# Substitutions in a minibinder against ATP synthase subunit delta

The target is ATP synthase subunit delta from Carnobacteriaceae.

Target sequence: MNLNRTMNDAQIAKVFFQSSLEKDQLAVSFDELMDVRQILQNTPDLPAFFNNRAIEKEDKGKVLQDVTDGFSNLTKELIQEVYQLRLMGDLDSIIDEFEKLYDQHNQTIVAKVTTVVPLSDKQKEQLEEVFAEKIHAKRVIFQETIDPDIIGGVIIETGDQVYDGSIRSNLENIKKKIVFL

Starting binder: MRERERGSEGERERLLEEYRERRRERRLEDHGGLIKRLRRILLDLMRAFAPLAAEALRKLERGEGNEEQNRAILAFFLRIHERAYDMDIRYSRR

Predicted starting complex, target first:
């Protein structure tokens, strides 16, 4: 990768995203960065450790190896370059920017789903898959809301549009299906 | 199913950001030995800080040096140790 000191976090994330695409490892890169995010969240002192001048370079190198052990070479390269640029404090932001690019690439749509009763995990996955195909998205993620007042059925809201499959709305749709032959 | 257009194009992006926030706040799960990796990281952090922590403690006991700086070094070391202990408690049966 070709990282330098003039890049902001979004630019760094974009370089890693494009490199991951070229190596056909975008999903691997995402999973590994989600692991790094978990490491940062559960070891919040880690950026300060790397910035501490009293810590020997060899000890910092060992911790870098611990963080990246088992990762792809591309992700190891990213973390090493971020460290060398003294941007370990920005690593969480770099991951956030990569996540945005990943979601955009996958055409991920987050939608509210309103039902009378909770969906099982299997029902949720099935509805997500069917709805994704309906709206021509690669991936749909539902955020559930329970509303007993919809009389049954389902309402899906994508932020841009509302798909009202409730029983109340279906009664109004009957008129649109009349065919005279 | 009936389709209706909403008035804000920013709603899609807001929903996506809410989902990302939930992903960021997800509780730790042991995927591919992640907990084992975290324990190794914490151990190596403690080993790297141990000489500095020992020096800081010695200076505080003797009233030497910058008290605030030495207390910060010890606090940092103790936070790392506490997190290692908390990790063992939460996930010792996995």
């Amino acid at each position: 990768m070709n990282l330098n000191r003039t890049m902001n976090d979004a630019q760094i994330a974009k370089v890693f995203f494009q490199s991951s695409l070229e190596k056909d490892q975008l999903a691997v890169s995402f999973d590994e960065l989600m692991d790094v995010r978990q490491i940062l969240q559960n070891t919040p002192d880690l950026p300060a450790f790397f910035n501490n001048r009293a810590i020997e370079k060899e000890d910092k190198g060992k911790v870098l190896q611990d963080v990246t052990d088992g990762f792809s070479n591309l992700t190891k390269e990213l973390i090493q370059e971020v460290y060398q640029l003294r941007l370990m404090g920005d690593l969480d932001s770099i991951i956030d920017e990569f996540e945005k690019l990943y979601d955009q690439h996958n055409q991920t749509i987050v939608a509210k789903v309103t039902t009378v009763v909770p969906l099982s995990d299997k029902q949720k996955e099935q509805l997500e898959e069917v709805f994704a195909e309906k709206i021509h998205a690669k991936r749909v993620i539902f955020q559930e809301t329970i509303d007993p007042d919809i009389i049954g059925g389902v309402i899906i809201e994508t932020g841009d549009q509302v798909y009202d499959g409730s029983i109340r709305s279906n009664l109004e749709n009957i008129k649109k299906k009349i065919v005279f032959l | 199913m009936r389709e209706r257009e909403r008035g804000s194009e920013g709603e899609r992006e807001r929903l996506l950001e809410e989902y990302r926030e939930r992903r960021r706040e997800r509780r730790l799960e042991d995927h591919g030995g992640l907990i084992k990796r975290l324990r190794r990281i914490l151990l190596d952090l403690m080993r790297a800080f141990a000489p500095l922590a020992a020096e800081a403690l010695r200076k505080l006991e003797r009233g030497e040096g910058n008290e605030e700086q030495n207390r910060a070094i010890l606090a940092f070391f103790l936070r790392i140790h506490e997190r290692a202990y908390d990790m063992d408690i939460r996930y010792s049966r996995r």

All structures and binding changes are computed, not measured, and reflect how a model judges each variant's interface.

1. Carrying L16I+R20L+L45K, the predicted complex appears far less stable than the starting template, with no reliable binding position. The binder loses Arg20, which pairs with target Asp103, and gains a charge where Leu45 meets target Leu46, Phe49 and Val63. Burying lysine among these hydrophobic groups is probably costly, though its effect is not isolated.

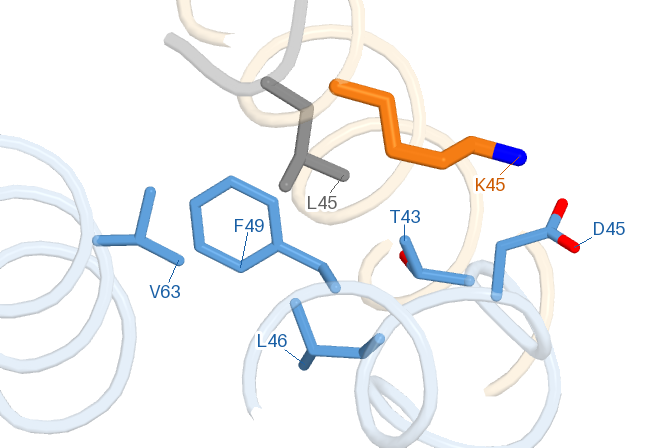
L45K, overlaid on the template's pose near target Leu46, Phe49 and Val63, with the old side chain gray, the new one orange and target residues blue. The close-ups each come from a single predicted structure, whose polar contacts are dashed; the description keeps to bonds found in a majority of the models.

2. Under the R6Y+L34I+R47K variant, interaction with the target is predicted to be essentially unaffected, and the template stays. Binder Ile34 keeps leucine's contact with target Ile39 while exchanging Gln38 for Asp35. Neither binder Tyr6 nor Lys47 engages the target consistently, suggesting that both are peripheral.

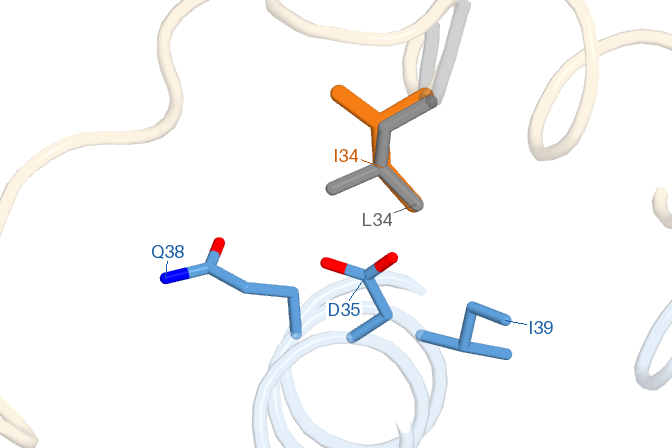
L34I beside target Asp35, Gln38 and Ile39.

3. After R22N+I41D+M87L, the predicted affinity is much lower, and the model cannot place the binder with confidence. In the template, binder Arg22 and Met87 make little or no contact, whereas Ile41 rests against target Ile39, Asp66 and Val67. A carboxylate between hydrophobic side chains and another acid is the likeliest cause.

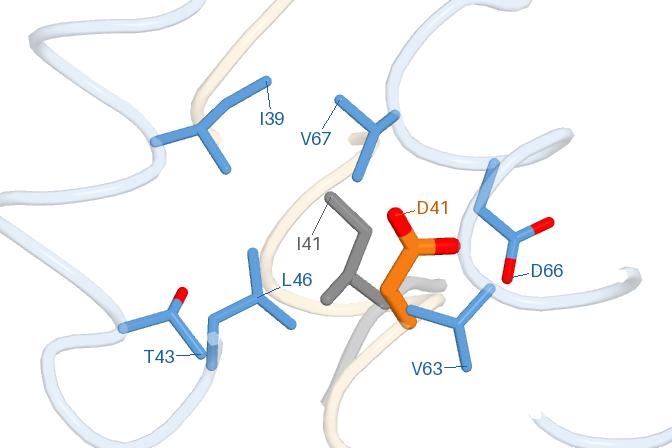
I41D, overlaid on the template's pose near target Ile39, Asp66 and Val67.

4. With Y19L+L38I+F49Y installed, the design is predicted to be a superior binder and becomes the template. Each position keeps its target partners: Val110 and Ile141 for Leu19, Ile39 and Asn42 for Ile38, and Phe49 and Ile55 for Tyr49. Binder Arg26 and Leu28 also reach target Gln38. A subtly better fit is plausible, but no single substitution can be credited.

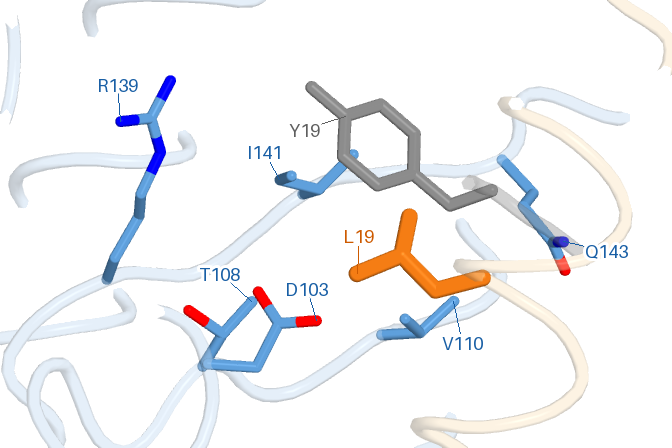
Y19L beside target Val110 and Ile141.

5. The predicted affinity conferred by R40K+A48Y+M87Q trails that of the template. Binder Lys40 shifts a salt bridge from target Asp69 to Asp66, and Gln87 makes no lasting contact. Binder Tyr48 gives up alanine's contact with target Ile55 and extends to Lys62 and Val63. Its ring may be too bulky for this site.

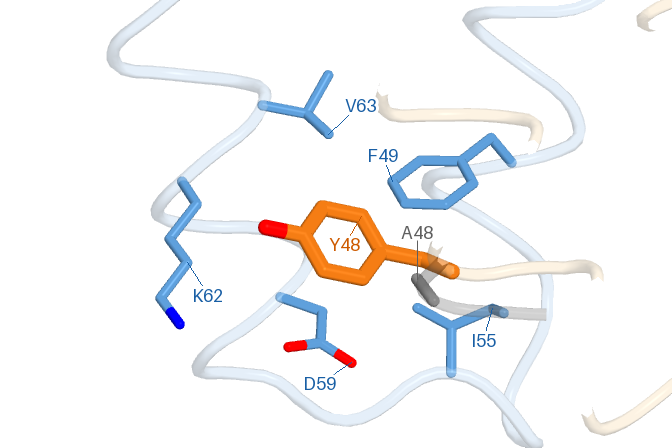
A48Y among target Phe49, Ile55, Asp59, Lys62 and Val63.

6. Carrying R23L+R24H+F76Y, the modelled complex appears less stable than the template. Binder Arg23 and Arg24 had formed salt bridges to target Glu99, Asp103 and Asp96, and neither replacement holds the target. The binder shifts, its Leu19 leaves target Val110 and Ile141, and its Tyr76 only grazes target Asp45. Losing both positive charges probably loosens the first helix.

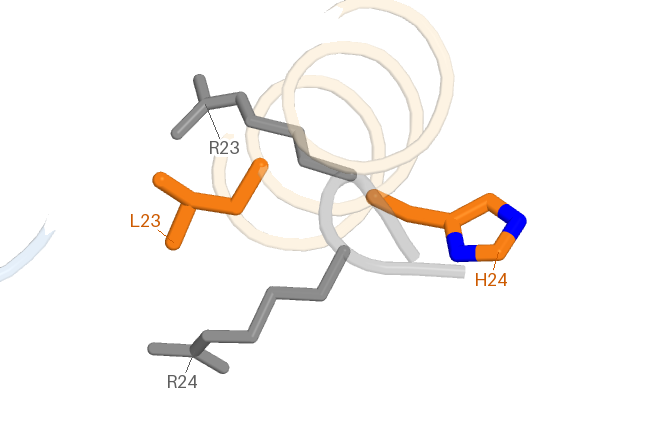
R24H and R23L, with the old binder overlaid on the new pose and no target residue near enough to draw.

7. Under the E5N+R24N+I38Q variant, interaction with the target is predicted to be disfavoured. Binder position 5 remains uninvolved, while Asn24 loses arginine's links to target Gln41 and Asp96. Binder Gln38 gains a hydrogen bond to target Thr43 but leaves Ile39, and the binder moves. The new polar contact seemingly cannot offset these losses.

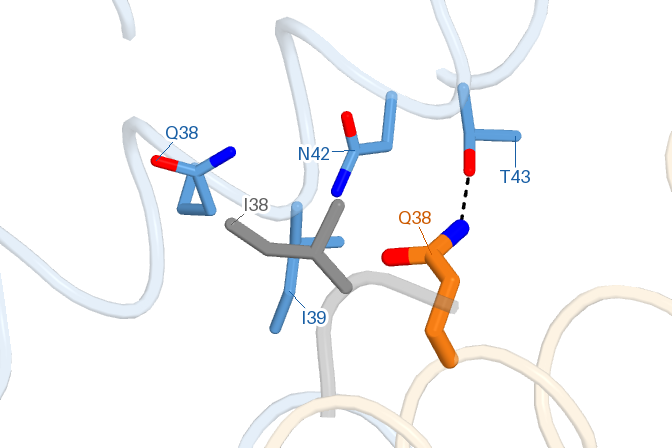
I38Q near target Ile39, Asn42 and Thr43.

8. After L16M+R40K+D86E, the predicted affinity is about the same, so the template is kept. Binder Met16 retains target Asp103 but loses Thr108, Glu86 stays out of contact, and Lys40 again pairs with target Asp66. The tolerance of R40K here points toward A48Y as the liability in design 5.

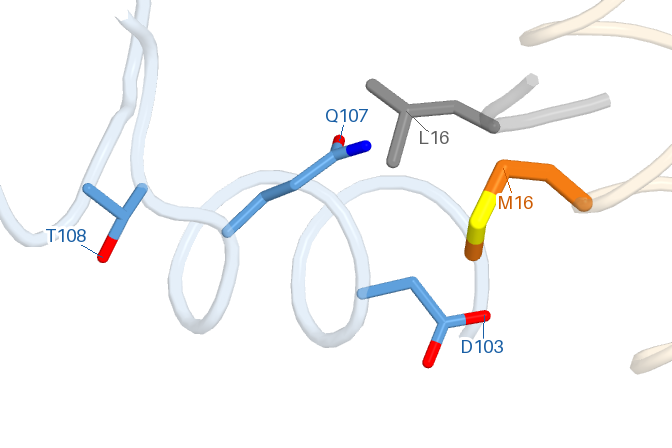
L16M near target Asp103, Gln107 and Thr108.

9. With R6Q+R24H+Y49N installed, the design is predicted to be a roughly equivalent binder and is not carried forward. Binder Gln6 releases target Asp160. Asn49 only brushes target Phe49 and Ile55, but binder Phe76 now reaches that phenylalanine, perhaps compensating. Binder His24 hydrogen-bonds to target Arg37, Gln41 and Asp96, suggesting that histidine can serve here while Arg23 remains.

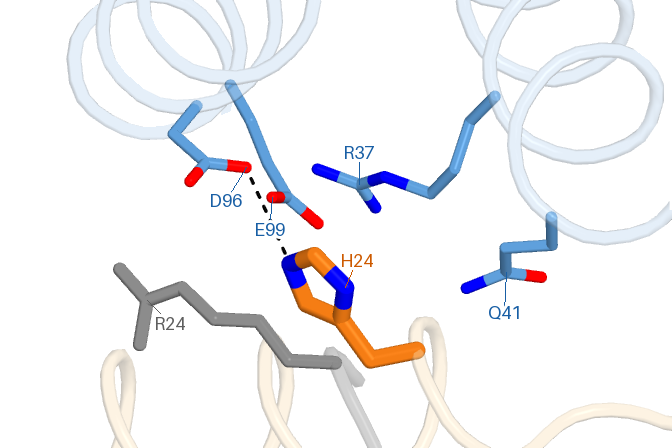
R24H near target Arg37, Gln41 and Asp96.

10. The predicted affinity conferred by L16N+D44N+L45V roughly equals that of the template, which stays. Binder Asn16 makes only faint contact, while Asn44 replaces a likely repulsion from target Asp66 with a hydrogen bond. The smaller Val45 keeps target Phe49 and Val63, and binder Ile41 takes over Leu46. Gains and losses may cancel.

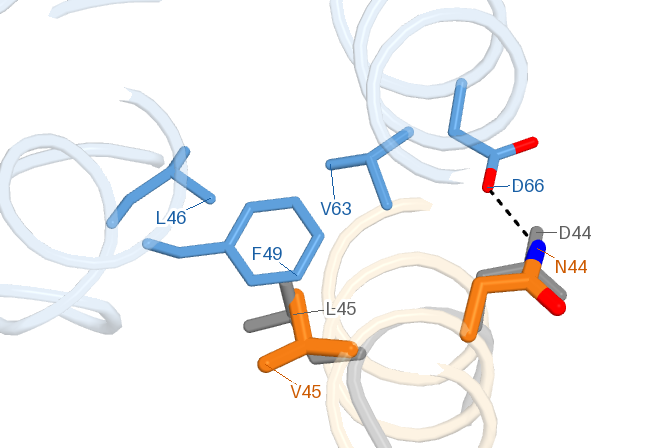
L45V and D44N beside target Leu46, Phe49, Val63 and Asp66.

11. Carrying E3K+A48E+R90M, the predicted complex appears far less stable than the template. Binder Lys3 picks up target Tyr163, and Met90 loses only a marginal contact with target Asn42. Binder Glu48, however, brings a negative charge against target Phe49 and close to Asp59. Repulsion and partial burial of that charge probably account for much of the drop.

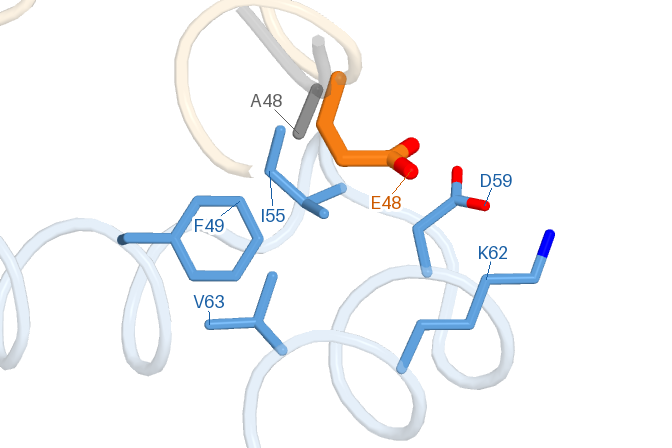
A48E near target Phe49, Ile55 and Asp59.

12. Under the M1Q+R2S+Y49M variant, interaction with the target is predicted to be favoured, and this design becomes the template. Binder positions 1 and 2 have no persistent contact before or after. Met49 keeps tyrosine's partners, target Phe49 and Ile55, and binder Phe76 joins it against that phenylalanine. Flexible methionine may fit better, although the terminal substitutions could contribute.

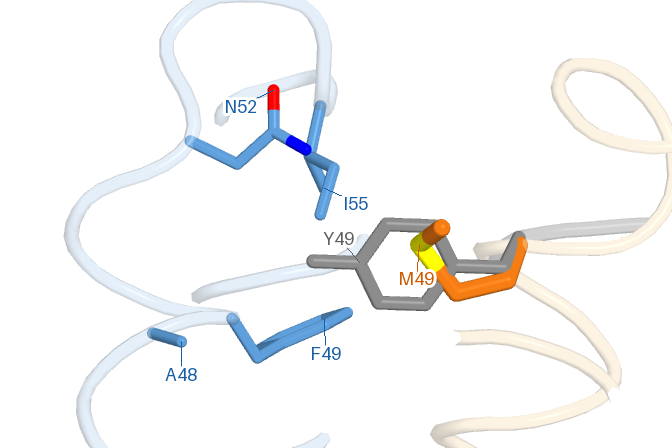
Y49M beside target Phe49 and Ile55.

13. After L19Y+I38T+L45I, the predicted affinity is lower. Binder Tyr19 retains target Val110 and Ile141, but Thr38 only skims target Ile39 and Asn42, and Ile45 loses target Leu46. Binder Arg24 also trades target Asp96 for Glu99. Since valine is tolerated at position 45, weaker packing at 38 or the return of Tyr19 may matter more.

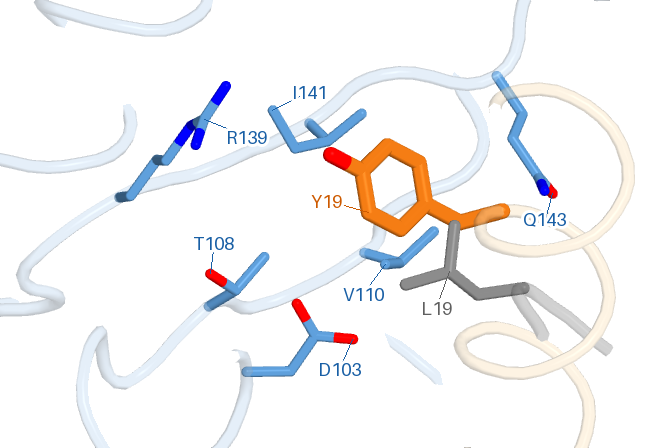
L19Y beside target Val110 and Ile141.

14. With R37Y+L42M+D44H installed, the design is predicted to be a greatly inferior binder. Binder Arg37 had lain along target Asp66, Val67 and Phe71 and hydrogen-bonded to the Asp69 backbone, whereas Tyr37 hardly reaches the target. Binder Met42 keeps target Thr43, and His44 gains a hydrogen bond to Asp66, leaving R37Y the main suspect.

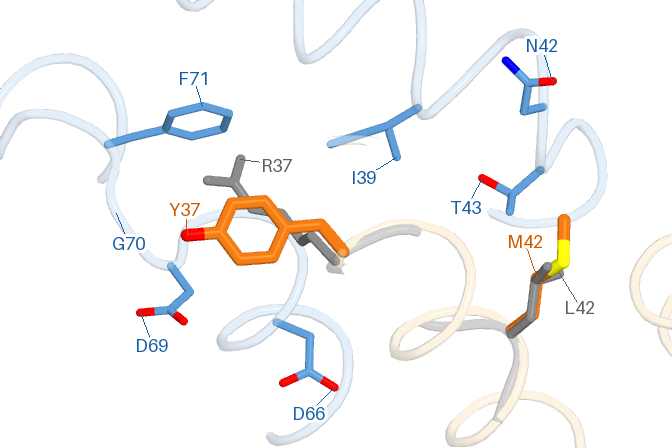
R37Y and L42M near target Thr43, Asp66, Asp69, Gly70 and Phe71.

15. The predicted affinity conferred by E18R+R37Y+I80M trails far behind that of the template. Binder Arg18 gains a salt bridge to target Asp160, while Met80 loses target Asp45. This time binder Tyr37 touches target Ile39 and hydrogen-bonds to the backbone at Asp66, Val67 and Asp69, so contacts alone do not explain the drop. Both Tyr37 designs lose target Phe71 and a positive charge near these acids, which may matter.

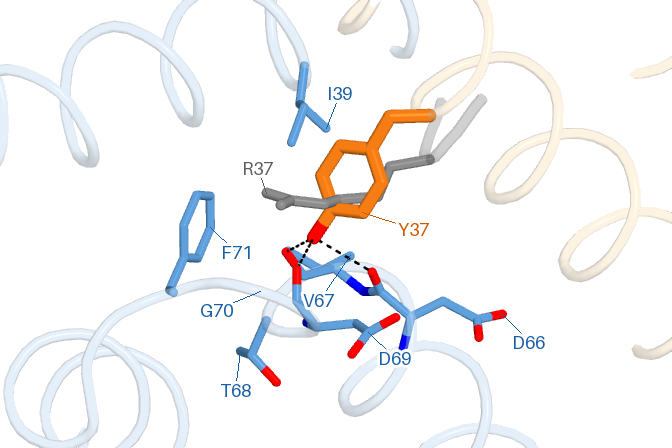
R37Y near target Ile39, Asp66, Val67, Asp69 and Phe71.

Design 12 is the best overall, with a confidently modelled interface and better predicted binding than the start. It carries M1Q+R2S+Y19L+L38I+F49M.

Final binder: QSERERGSEGERERLLEELRERRRERRLEDHGGLIKRIRRILLDLMRAMAPLAAEALRKLERGEGNEEQNRAILAFFLRIHERAYDMDIRYSRR

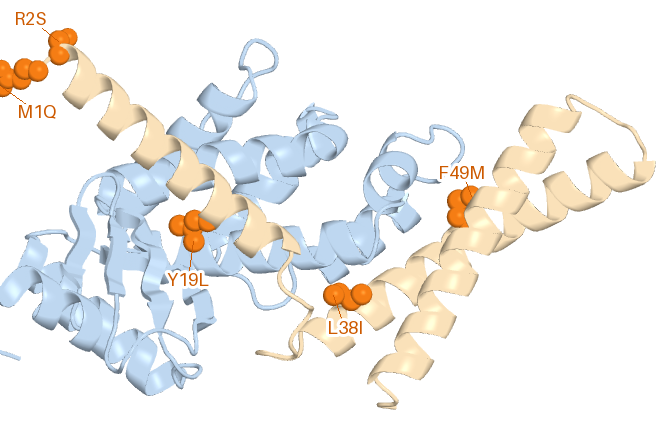
The final complex, with the target pale blue, the binder pale orange and side chains that differ from the start as orange spheres.

The predictions favor a hydrophobic face on the binder's second helix, with Ile38, Ile41, Leu45 and Met49 covering target Ile39, Leu46, Phe49, Ile55, Val63 and Val67, supported by binder Phe76. Position 48 appears to need a small residue such as alanine, and position 37 favors arginine beside target Asp66 and Asp69. On the first helix, the preferred pattern is Leu19 against target Val110 and Ile141, with Arg20, Arg23 and Arg24 facing target Asp96, Glu99 and Asp103. Binder positions 16, 24, 40 and 49 allow some variation.

Because substitutions are tested in groups, these preferences are inferences. The predictions argue against charges at binder positions 41, 45 and 48, tyrosine at 37 or 48, polar residues at 38, and removing Arg23 and Arg24 together.